Shaping an antibody interface against CcmA

The starting design was an antibody Fv that sat against the strands and adjoining loops of the bacterial cell shape determination protein CcmA, mainly through its heavy-chain CDRs. All structures and effects described here were computed, and none was confirmed by experiment.

Target sequence: MFGNKTTQGSAAPQTAHIGANIRIKGEIDSPEHVFLAGSLDGDITCDQLTVDDTGRVKGKITAKLAVIDGHVDGDIVVERLQIKSKATVKGSLTYKSIEVAEGAQIDGNFVQVIQKPQKEGVALPKTEK

Starting design: VH: QVQLQESGPGLVKPSETLSLTCTVSGFSVSVRDLHWVRQAPGKGLEWLGVINMFEQTHYNTPFTSRLTISVDTSKNQFSLKLSSVTAADTAVYYCARMFSDALDHWGQGTLVTVSS VL: EIVLTQSPDFQSVTPKEKVTITCRASQSVDSDLHWYQQKPDQSPKLLIKHVSTLHSGIPSRFSGSGSGTDFTLTINSLEAEDAATYYCQQSYTSSLTFGQGTKLEIK

Predicted structure:
């Protein structure tokens, strides 16, 4: 006899968990949340990303929210960016808001998007080589 | 599963505004670069423009005065408006998304004919 | 503007043969070159991104090579369903451009 088990609601985001021993060469495209403790050589796009302190990304990150506690070598394009004290980030950071903890190591450009443009004619940033 | 679907009138009179909507499922319009591409009958692919996750737009040079791309995040849709159309604007119009710098998913396309 | 010129414009080929399509860019696009397949009355489909990376679900008979200005799409052992128009496309600049297309027909 099962007790009163509650079915998770459809509004709760699902999280893909990529453990510390997993190495991926490729791309991650998720409509929801990704928790990355392993290594990714490639690009990732999702709604929310957490790069754990063991996590490593070599590639572009695109998300609404990214929480970086590990290593990123590549560009980060997000609405909200949180960089924790153990993080190392190398690359260009594009964001609406950013929080950087004391101790984080960041080498790159900071580009803040302050206002939504309502008019055309603004060139979009692309990853520069 | 990622899907994009164009909708709008198939016939537009010259000098009027062509208006299309792309309805998206399987991803959020707010975290992707979203593109419009067209193809005149018997011709190749022509890129029209893009809207990014910050709602910034970039248009192909010939269209900068006539083209507007916009997004409605509450409906998970993005739109194309092309003003002052002529017969030269008759084409199949595609919406597409960009992932890792390539257009990895495309709509089915919708034919728009500009005719009196 | 970066112009992509494909060769040939048209090719009639026998099944099982190897097919090569070239794309030449008017200036270097590094590795920001992608290939699409468009079958009659269908939307384009991504085949290869970043010169040589097969997109998910694409048969291994498709391959890509090149860098800078000269790029090649190869179909090893052509199948009947490969009759289509093929486009290269660059994303090196914010203004995307496509090649004029290469139409393959089965003889």
């Amino acid at each position: 006899m099962f007790g009163n088990k509650t079915t998770q609601g459809s509004a709760a985001p699902q999280t893909a968990h990529i453990g510390a021993n997993i190495r991926i060469k490729g791309e991650i495209d998720s409509p929801e949340h990704v928790f990355l403790a392993g290594s990714l050589d490639g690009d990732i796009t999702c709604d929310q990303l957490t790069v754990d302190d063991t996590g490593r990304v070599k590639g572009k990150i695109t998300a609404k929210l990214a929480v970086i506690d590990g290593h990123v070598d590549g560009d980060i394009v997000v609405e909200r960016l949180q960089i924790k004290s153990k993080a190392t980030v190398k690359g260009s950071l594009t964001y609406k808001s950013i929080e950087v903890a004391e101790g984080a190591q960041i080498d790159g450009n900071f580009v803040q998007v302050i206002q939504k443009p309502q008019k055309e004619g603004v060139a979009l940033p692309k990853t520069e080589k | 599963q990622v899907q994009l679907q164009e909708s709008g009138p198939g016939l537009v009179k010259p000098s009027e505004t062509l208006s299309l909507t792309c309805t998206v499922s399987g991803f959020s319009v707010s975290v992707r670069d979203l593109h419009w591409v067209r193809q005149a009958p018997g011709k190749g692919l022509e890129w029209l423009g893009v809207i990014n996750m910050f709602e910034q737009t970039h248009y192909n040079t010939p269209f900068t005065s006539r083209l507007t791309i916009s997004v409605d995040t509450s409906k998970n849709q993005f739109s194309l408006k092309l003003s002052s159309v002529t017969a030269a604007d008759t084409a199949v119009y595609y919406c597409a998304r960009m992932f890792s710098d390539a257009l990895d998913h495309w709509g089915q396309g919708t034919l728009v004919t500009v005719s009196s | 503007e970066i112009v992509l010129t494909q060769s040939p414009d048209f090719q009639s080929v026998t099944p099982k043969e190897k097919v090569t399509i070239t794309c030449r860019a008017s200036q270097s696009v590094d590795s920001d070159l992608h290939w699409y397949q468009q079958k009659p009355d269908q939307s384009p489909k991504l085949l290869i991104k970043h010169v040589s990376t097969l997109h998910s679900g694409i048969p291994s008979r498709f391959s890509g090579s090149g860098s800078g200005t000269d790029f090649t799409l190869t179909i090893n052992s052509l199948e009947a369903e490969d009759a289509a128009t093929y486009y290269c496309q660059q994303s090196y600049t914010s203004s995307l451009t496509f090649g004029q297309g290469t139409k393959l027909e089965i003889k």

Residues are numbered sequentially along each chain, without an antibody numbering scheme. Heavy-chain R32, R97, F99 and S100, with light-chain K49, met an acidic patch formed by target E27, D29 and D43 beside T45. Heavy-chain S30 and V31 met target K64, while heavy-chain F54 lay on a largely nonpolar surface around target V77, V78 and V113.

Round 1 combined heavy-chain S30Q/F99H with light-chain S94Q. S30 had hydrogen-bonded to target K64, F99 had covered target E27, D29 and T45, and S94 had touched target K126. Predicted binding was far weaker than in the starting design. The variant could not be placed reliably, leaving the cause unresolved.

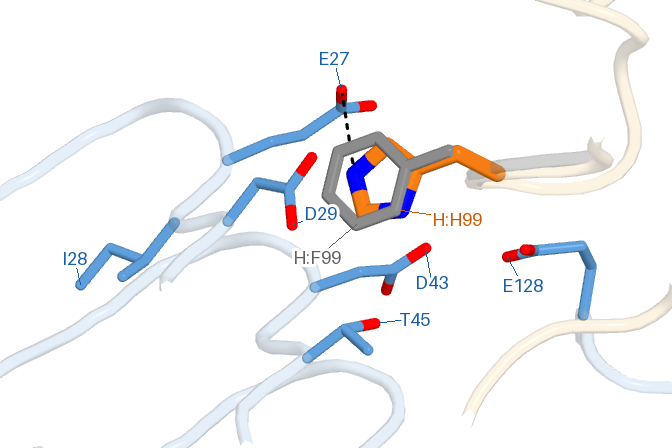
Heavy-chain F99H is shown with the old side chain gray, the new one orange, and target E27, I28, D29, D43, T45 and E128 blue. The close-ups each come from a single predicted structure, whose polar contacts are dashed; the text follows the consensus of the predictions, so the two can differ.

Round 2 tried heavy-chain V31L/H58Y. V31 had rested against target K64, and H58 had grazed target A123 and L124. The pair was a neutral change for predicted binding and was not kept. Leucine also reached target A63, while tyrosine found no lasting partner, apparently for little net gain.

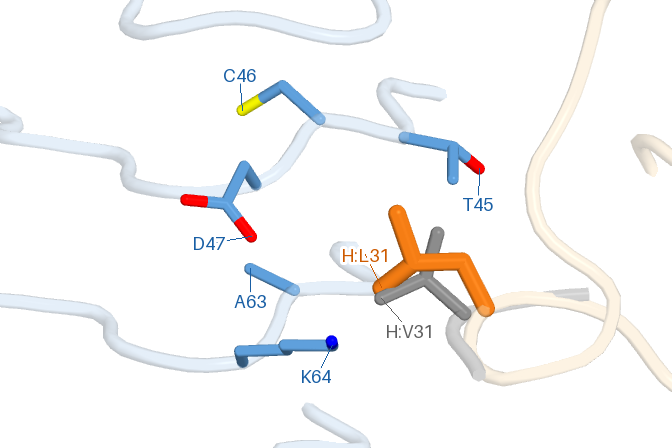
Heavy-chain V31L is shown beside target T45, C46, D47, A63 and K64.

Round 3 made heavy-chain T57F/S100Y. T57 had brushed target V122 and L124, and S100 had hydrogen-bonded to target E27 and D43. The variant was predicted to bind far worse. No dependable complex emerged, though tyrosine may have been too bulky for serine's place between the two carboxylates.

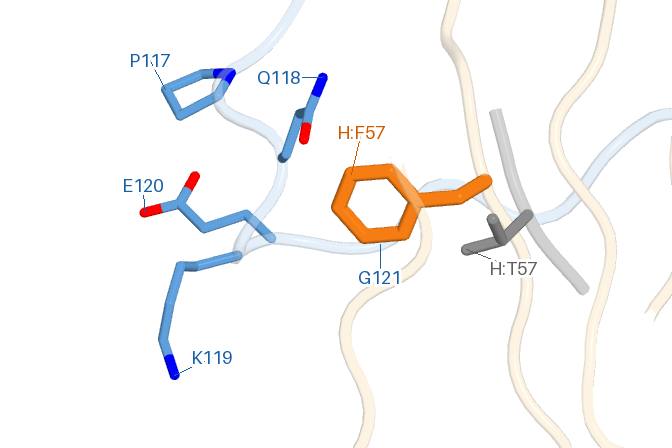
Heavy-chain T57F is shown with target P117 through G121.

Round 4 paired heavy-chain R32Y with light-chain V51A. R32, in CDR-H1, had formed a salt bridge with target D29 and leaned on T45, whereas V51 had no regular contact. The variant was predicted to bind more tightly and became the working design. Y32 hydrogen-bonded to target D29 and lay against both D29 and T45, while A51 stayed clear. A ring offering both packing and a hydroxyl plausibly suited this strand surface, although neither swap was tested alone.

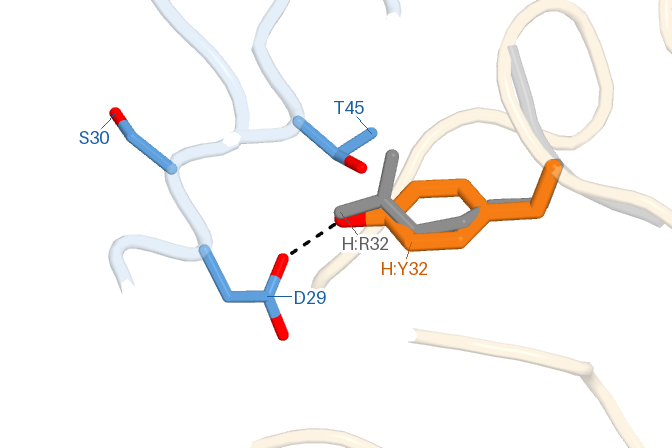
Heavy-chain R32Y is shown with target D29, S30 and T45.

Round 5 introduced heavy-chain S28Y/V31D/Y32N. S28 had lacked a steady partner, V31 had touched target T45 and K64, and Y32 had engaged target D29 and T45. Modelled binding was far weaker than in the working design. The placement was uncertain, but short polar side chains at 31 and 32 may have sacrificed packing.

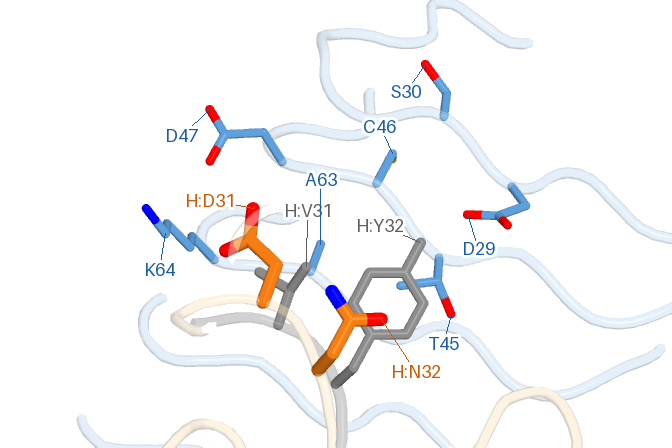
Heavy-chain V31D/Y32N is laid onto the earlier pose, near target D29, T45 and K64.

Round 6 joined heavy-chain Y59W to light-chain Y92D. Y59 had rested on target E120, and Y92 had no consistent contact. The swaps were computed to be neutral for binding and were set aside. Neither new residue engaged the target, suggesting that the E120 contact mattered little.

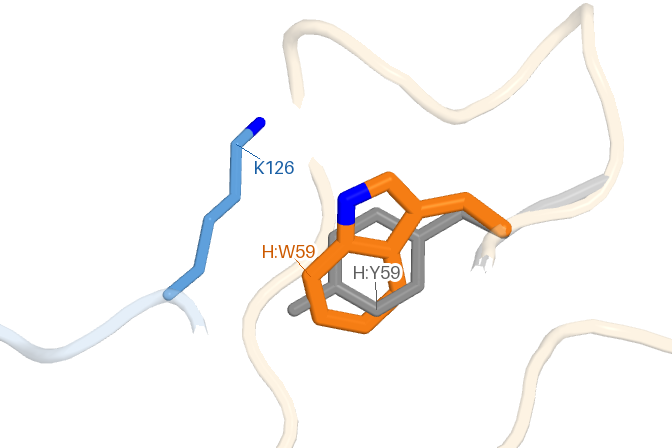
Heavy-chain Y59W is shown with target K126, with the old binder laid onto the new pose.

Round 7 tested heavy-chain Y32N/M53T. Y32 had held target D29 and T45, and M53, in CDR-H2, had lain against target V77 and V78. The variant was expected to bind far worse. N32 lost the hydrogen bond and only skimmed target T45, while T53 grazed target T62 and V77. Both were probably too short, and new contacts from heavy-chain V31 and F54 to target A63 and Y95 did not compensate.

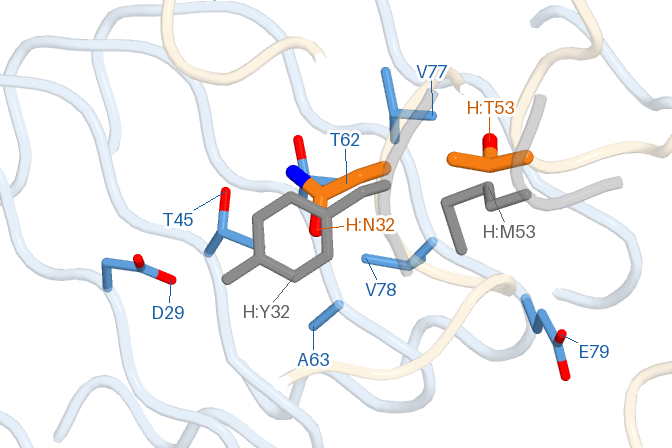
Heavy-chain Y32N/M53T is shown with target D29, T45, T62, V77 and V78.

Round 8 made heavy-chain V31Y/N52W/R97H. V31 had met target T45 and K64, N52 had brushed target L124, and R97, in CDR-H3, had formed a salt bridge with target D29. The variant was predicted to bind far less tightly. It had no reliable placement, but crowding by the large rings and loss of the charge pair were both plausible causes.

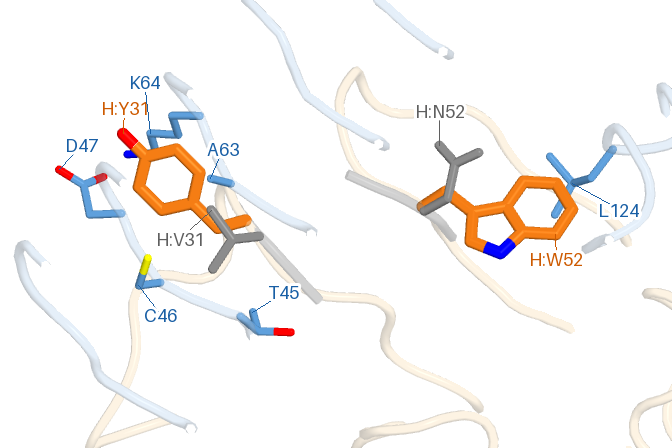
Heavy-chain V31Y/N52W is laid onto the earlier pose, near target T45, K64 and L124.

Round 9 tried heavy-chain R97Y/S100H. R97 had paired with target D29, and S100 with target E27 and D43. Computed binding was far weaker. The model settled on no clear arrangement, perhaps because two rings could not reproduce these polar bonds to the acidic patch.

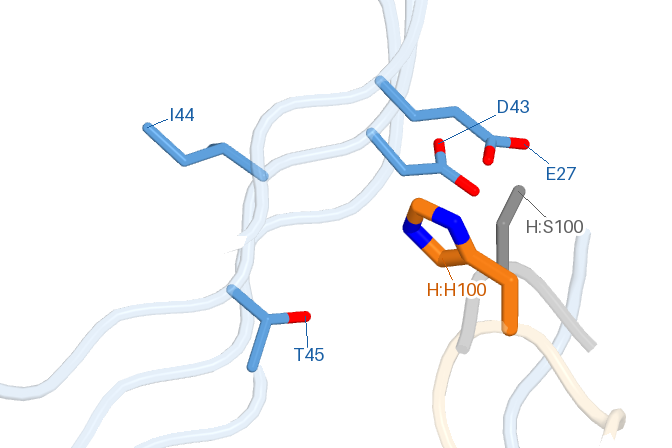
Heavy-chain S100H is shown with target E27, D43, I44 and T45.

Round 10 combined heavy-chain H58E with light-chain S94K. H58 had lain against target A123 and L124, and S94 had just reached L124. The change was predicted to be neutral and was not retained. The binder shifted, with E58 grazing target T127 and K94 meeting target E128 and K129, seemingly an even exchange of contacts.

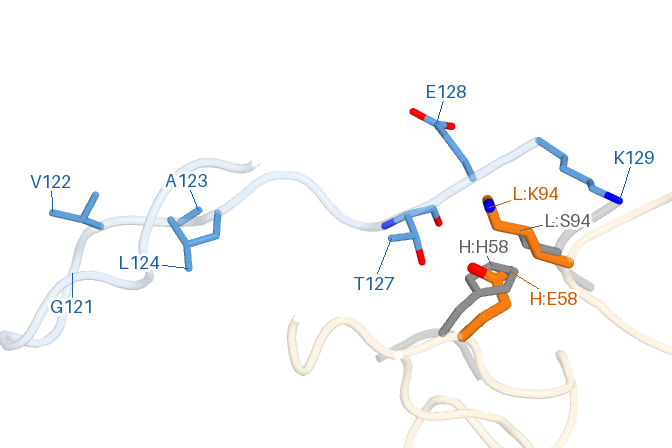
Heavy-chain H58E and light-chain S94K are shown with target A123, L124, T127, E128 and K129.

Round 11 combined heavy-chain V31L/H58E with light-chain D32Y. V31 had touched target T45 and K64, H58 had touched target A123 and L124, and D32 had no stable partner. The variant was predicted to bind better and became the working design. L31 nestled against target C46, A63 and K64, while the other new residues made no lasting contact and heavy-chain D101 came near the like-charged target D43. Leucine's longer nonpolar reach may have helped, but V31L and H58E had each appeared in a neutral pair, so the contacts did not fully explain the gain.

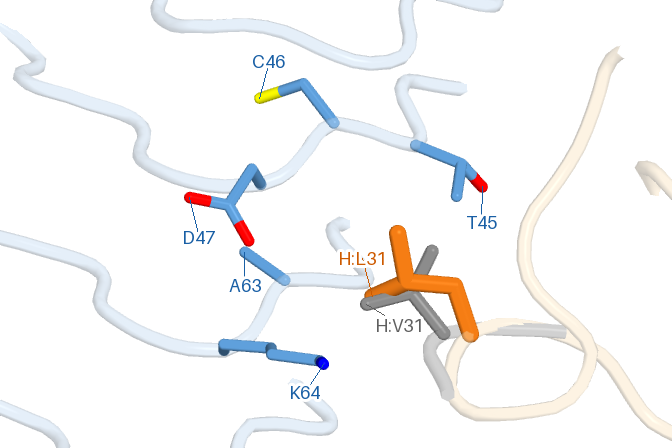
Heavy-chain V31L is shown with target T45, C46, D47, A63 and K64.

Round 12 tested heavy-chain L31R/R97Q. L31 had covered target C46, A63 and K64, and R97 had bridged to target D29. The variant was modelled as binding far less tightly. R31 lay on target T45 instead, and Q97 found no partner. The positive charge at 31 apparently replaced neither the salt bridge nor leucine's packing.

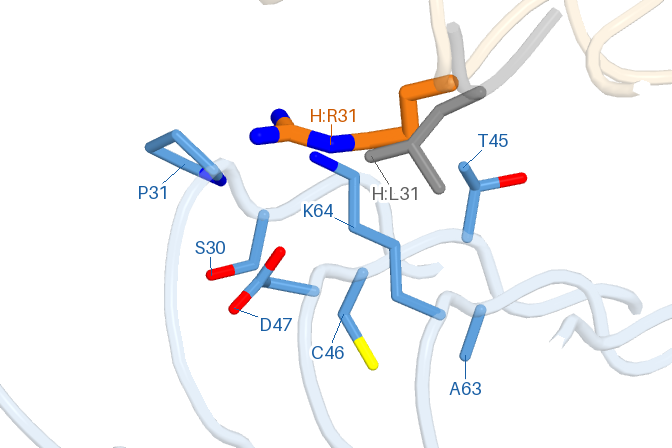
Heavy-chain L31R is shown with target T45, C46, A63 and K64.

Round 13 joined heavy-chain Y32V/E58Y to light-chain Y92I. Of the old residues, only Y32 had steady contacts, with target D29 and T45. Predicted binding was far weaker. In a shifted pose, V32 only brushed target T45, Y58 met target G121 and V122, I92 grazed target K126, and heavy-chain D101 formed a salt bridge with target K60. Since Y58 and another swap at light-chain 92 had been tolerated earlier, losing the ring and hydroxyl of Y32 was the likeliest cause.

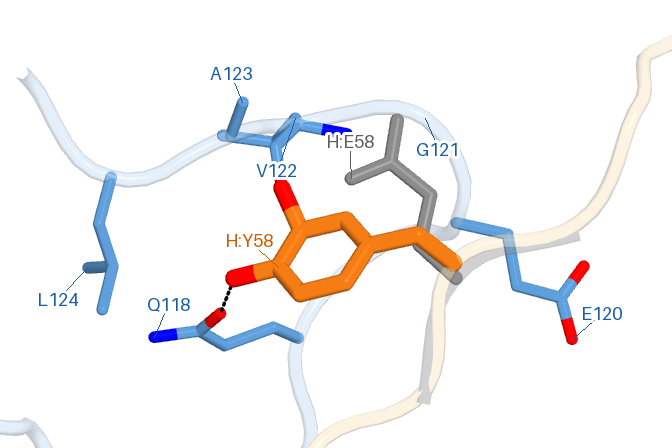
Heavy-chain E58Y is shown near target G121 and V122, with the old binder laid onto the new pose.

Round 14 made heavy-chain N52M/E58W and light-chain T93R, all at positions without regular target contact. Together they were a setback for predicted binding. Only W58 engaged the target, at G121 and A123. The binder moved, and heavy-chain M53 gained target V77 while heavy-chain S30 lost its hydrogen bond to target K64, possibly a poor trade.

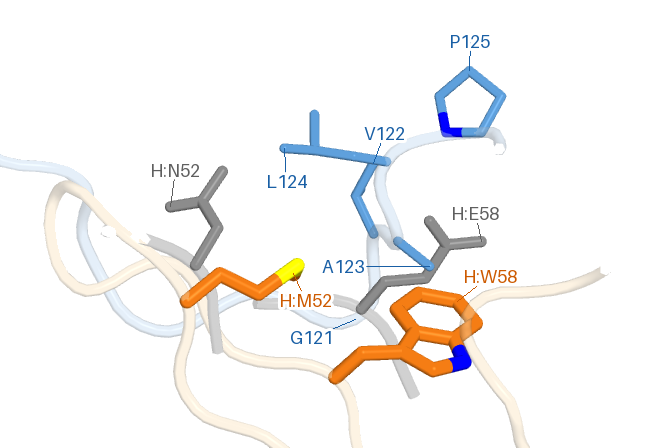
Heavy-chain N52M/E58W is shown with target G121 through P125.

Round 15 combined heavy-chain L31D/M53W with light-chain Y92D. L31 had rested on target C46, A63 and K64, M53 had skimmed target T62, A63, V77 and E79, and Y92 had no steady partner. The variant was expected to bind far worse. No trustworthy pose resulted, but Y92D had been tolerated before, which pointed toward the charge at 31 or the bulk at 53.

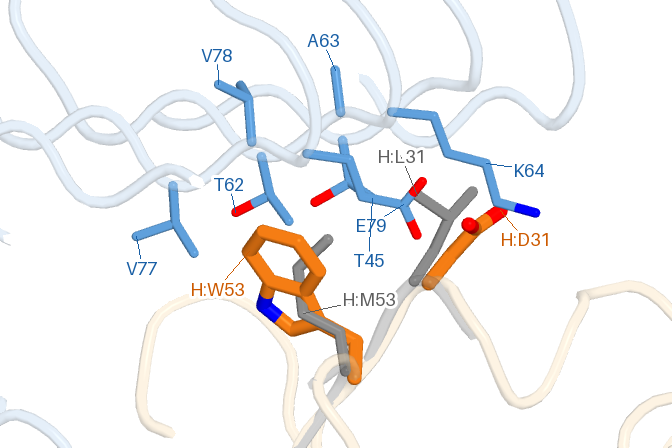
Heavy-chain L31D/M53W is laid onto the earlier pose, near target T62, A63, K64, V77 and E79.

Round 16 tried heavy-chain L31T/F99H. L31 had contacted target C46, A63 and K64, and F99 had spanned target E27, D29 and T45. The variant was predicted to bind far less tightly. The pose shifted and T31 made only glancing contacts. H99 kept target D29 and hydrogen-bonded to T45 but lost E27, against which light-chain K49 now lay. The new hydrogen bond seemingly could not repay the lost nonpolar packing.

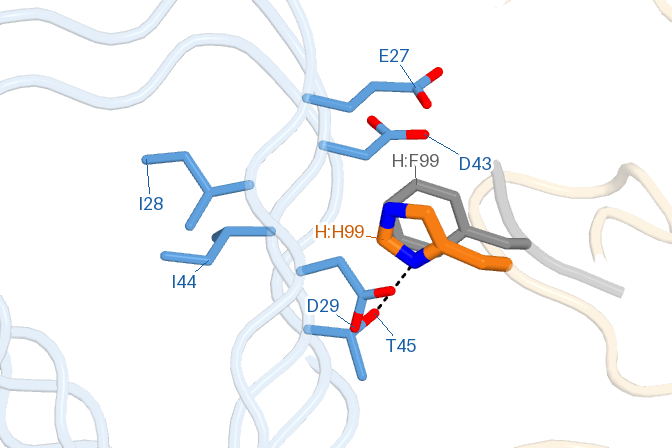
Heavy-chain F99H is shown with target E27, D29, D43 and T45.

Round 17 joined heavy-chain S30T/R97N to light-chain S91D. S30 had bonded to target K64 and R97 to target D29, while S91 had no lasting contact. Computed binding was far weaker. The complex was poorly defined, but removing a positive charge and adding a negative one probably suited the acidic patch badly.

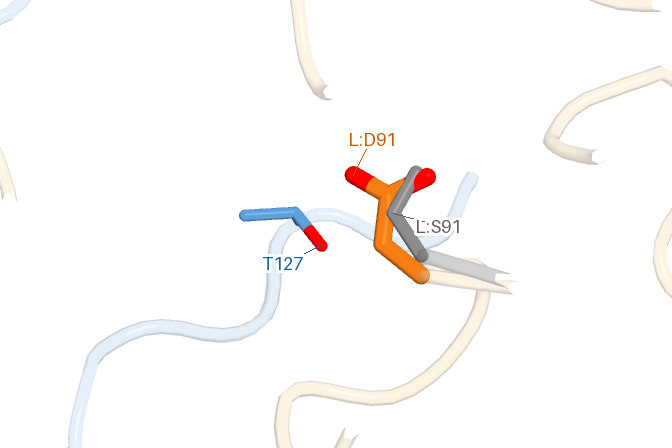
Light-chain S91D is laid onto the earlier pose, with target T127.

The best design was that of round 11, carrying heavy-chain V31L/R32Y/H58E and light-chain D32Y/V51A. It was predicted to bind far better than the start, with moderate confidence in the modelled interface.

Final design: VH: QVQLQESGPGLVKPSETLSLTCTVSGFSVSLYDLHWVRQAPGKGLEWLGVINMFEQTEYNTPFTSRLTISVDTSKNQFSLKLSSVTAADTAVYYCARMFSDALDHWGQGTLVTVSS VL: EIVLTQSPDFQSVTPKEKVTITCRASQSVDSYLHWYQQKPDQSPKLLIKHASTLHSGIPSRFSGSGSGTDFTLTINSLEAEDAATYYCQQSYTSSLTFGQGTKLEIK

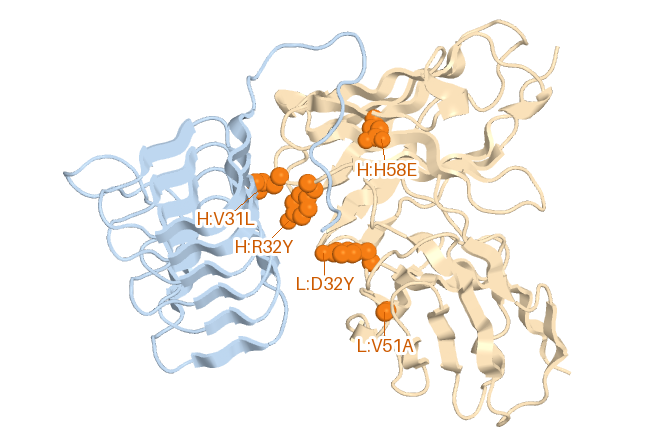
The whole final complex is shown with the target pale blue, the binder pale orange and side chains that differ from the start as orange spheres.

The predictions favored an interface carried by heavy-chain CDR-H1 and CDR-H3. At the acidic patch, this meant heavy-chain arginine at 97 and tyrosine at 32 for target D29, phenylalanine at 99 across target E27, D29 and T45, and a small hydrogen-bonding serine at 100 for target E27 and D43. Nearby, heavy-chain S30 bonded to target K64, and a nonpolar side chain at 31, leucine in the best design, covered target C46, A63 and K64. Heavy-chain F54 on the valine-rich surface and light-chain K49 at target E27 persisted but were never varied.

The predictions disfavored variants that removed heavy-chain R97, shrank heavy-chain Y32, made heavy-chain 31 or 99 more polar, or enlarged heavy-chain S100, although each such swap came with others. New contacts with the target's C-terminal stretch came with no predicted gain.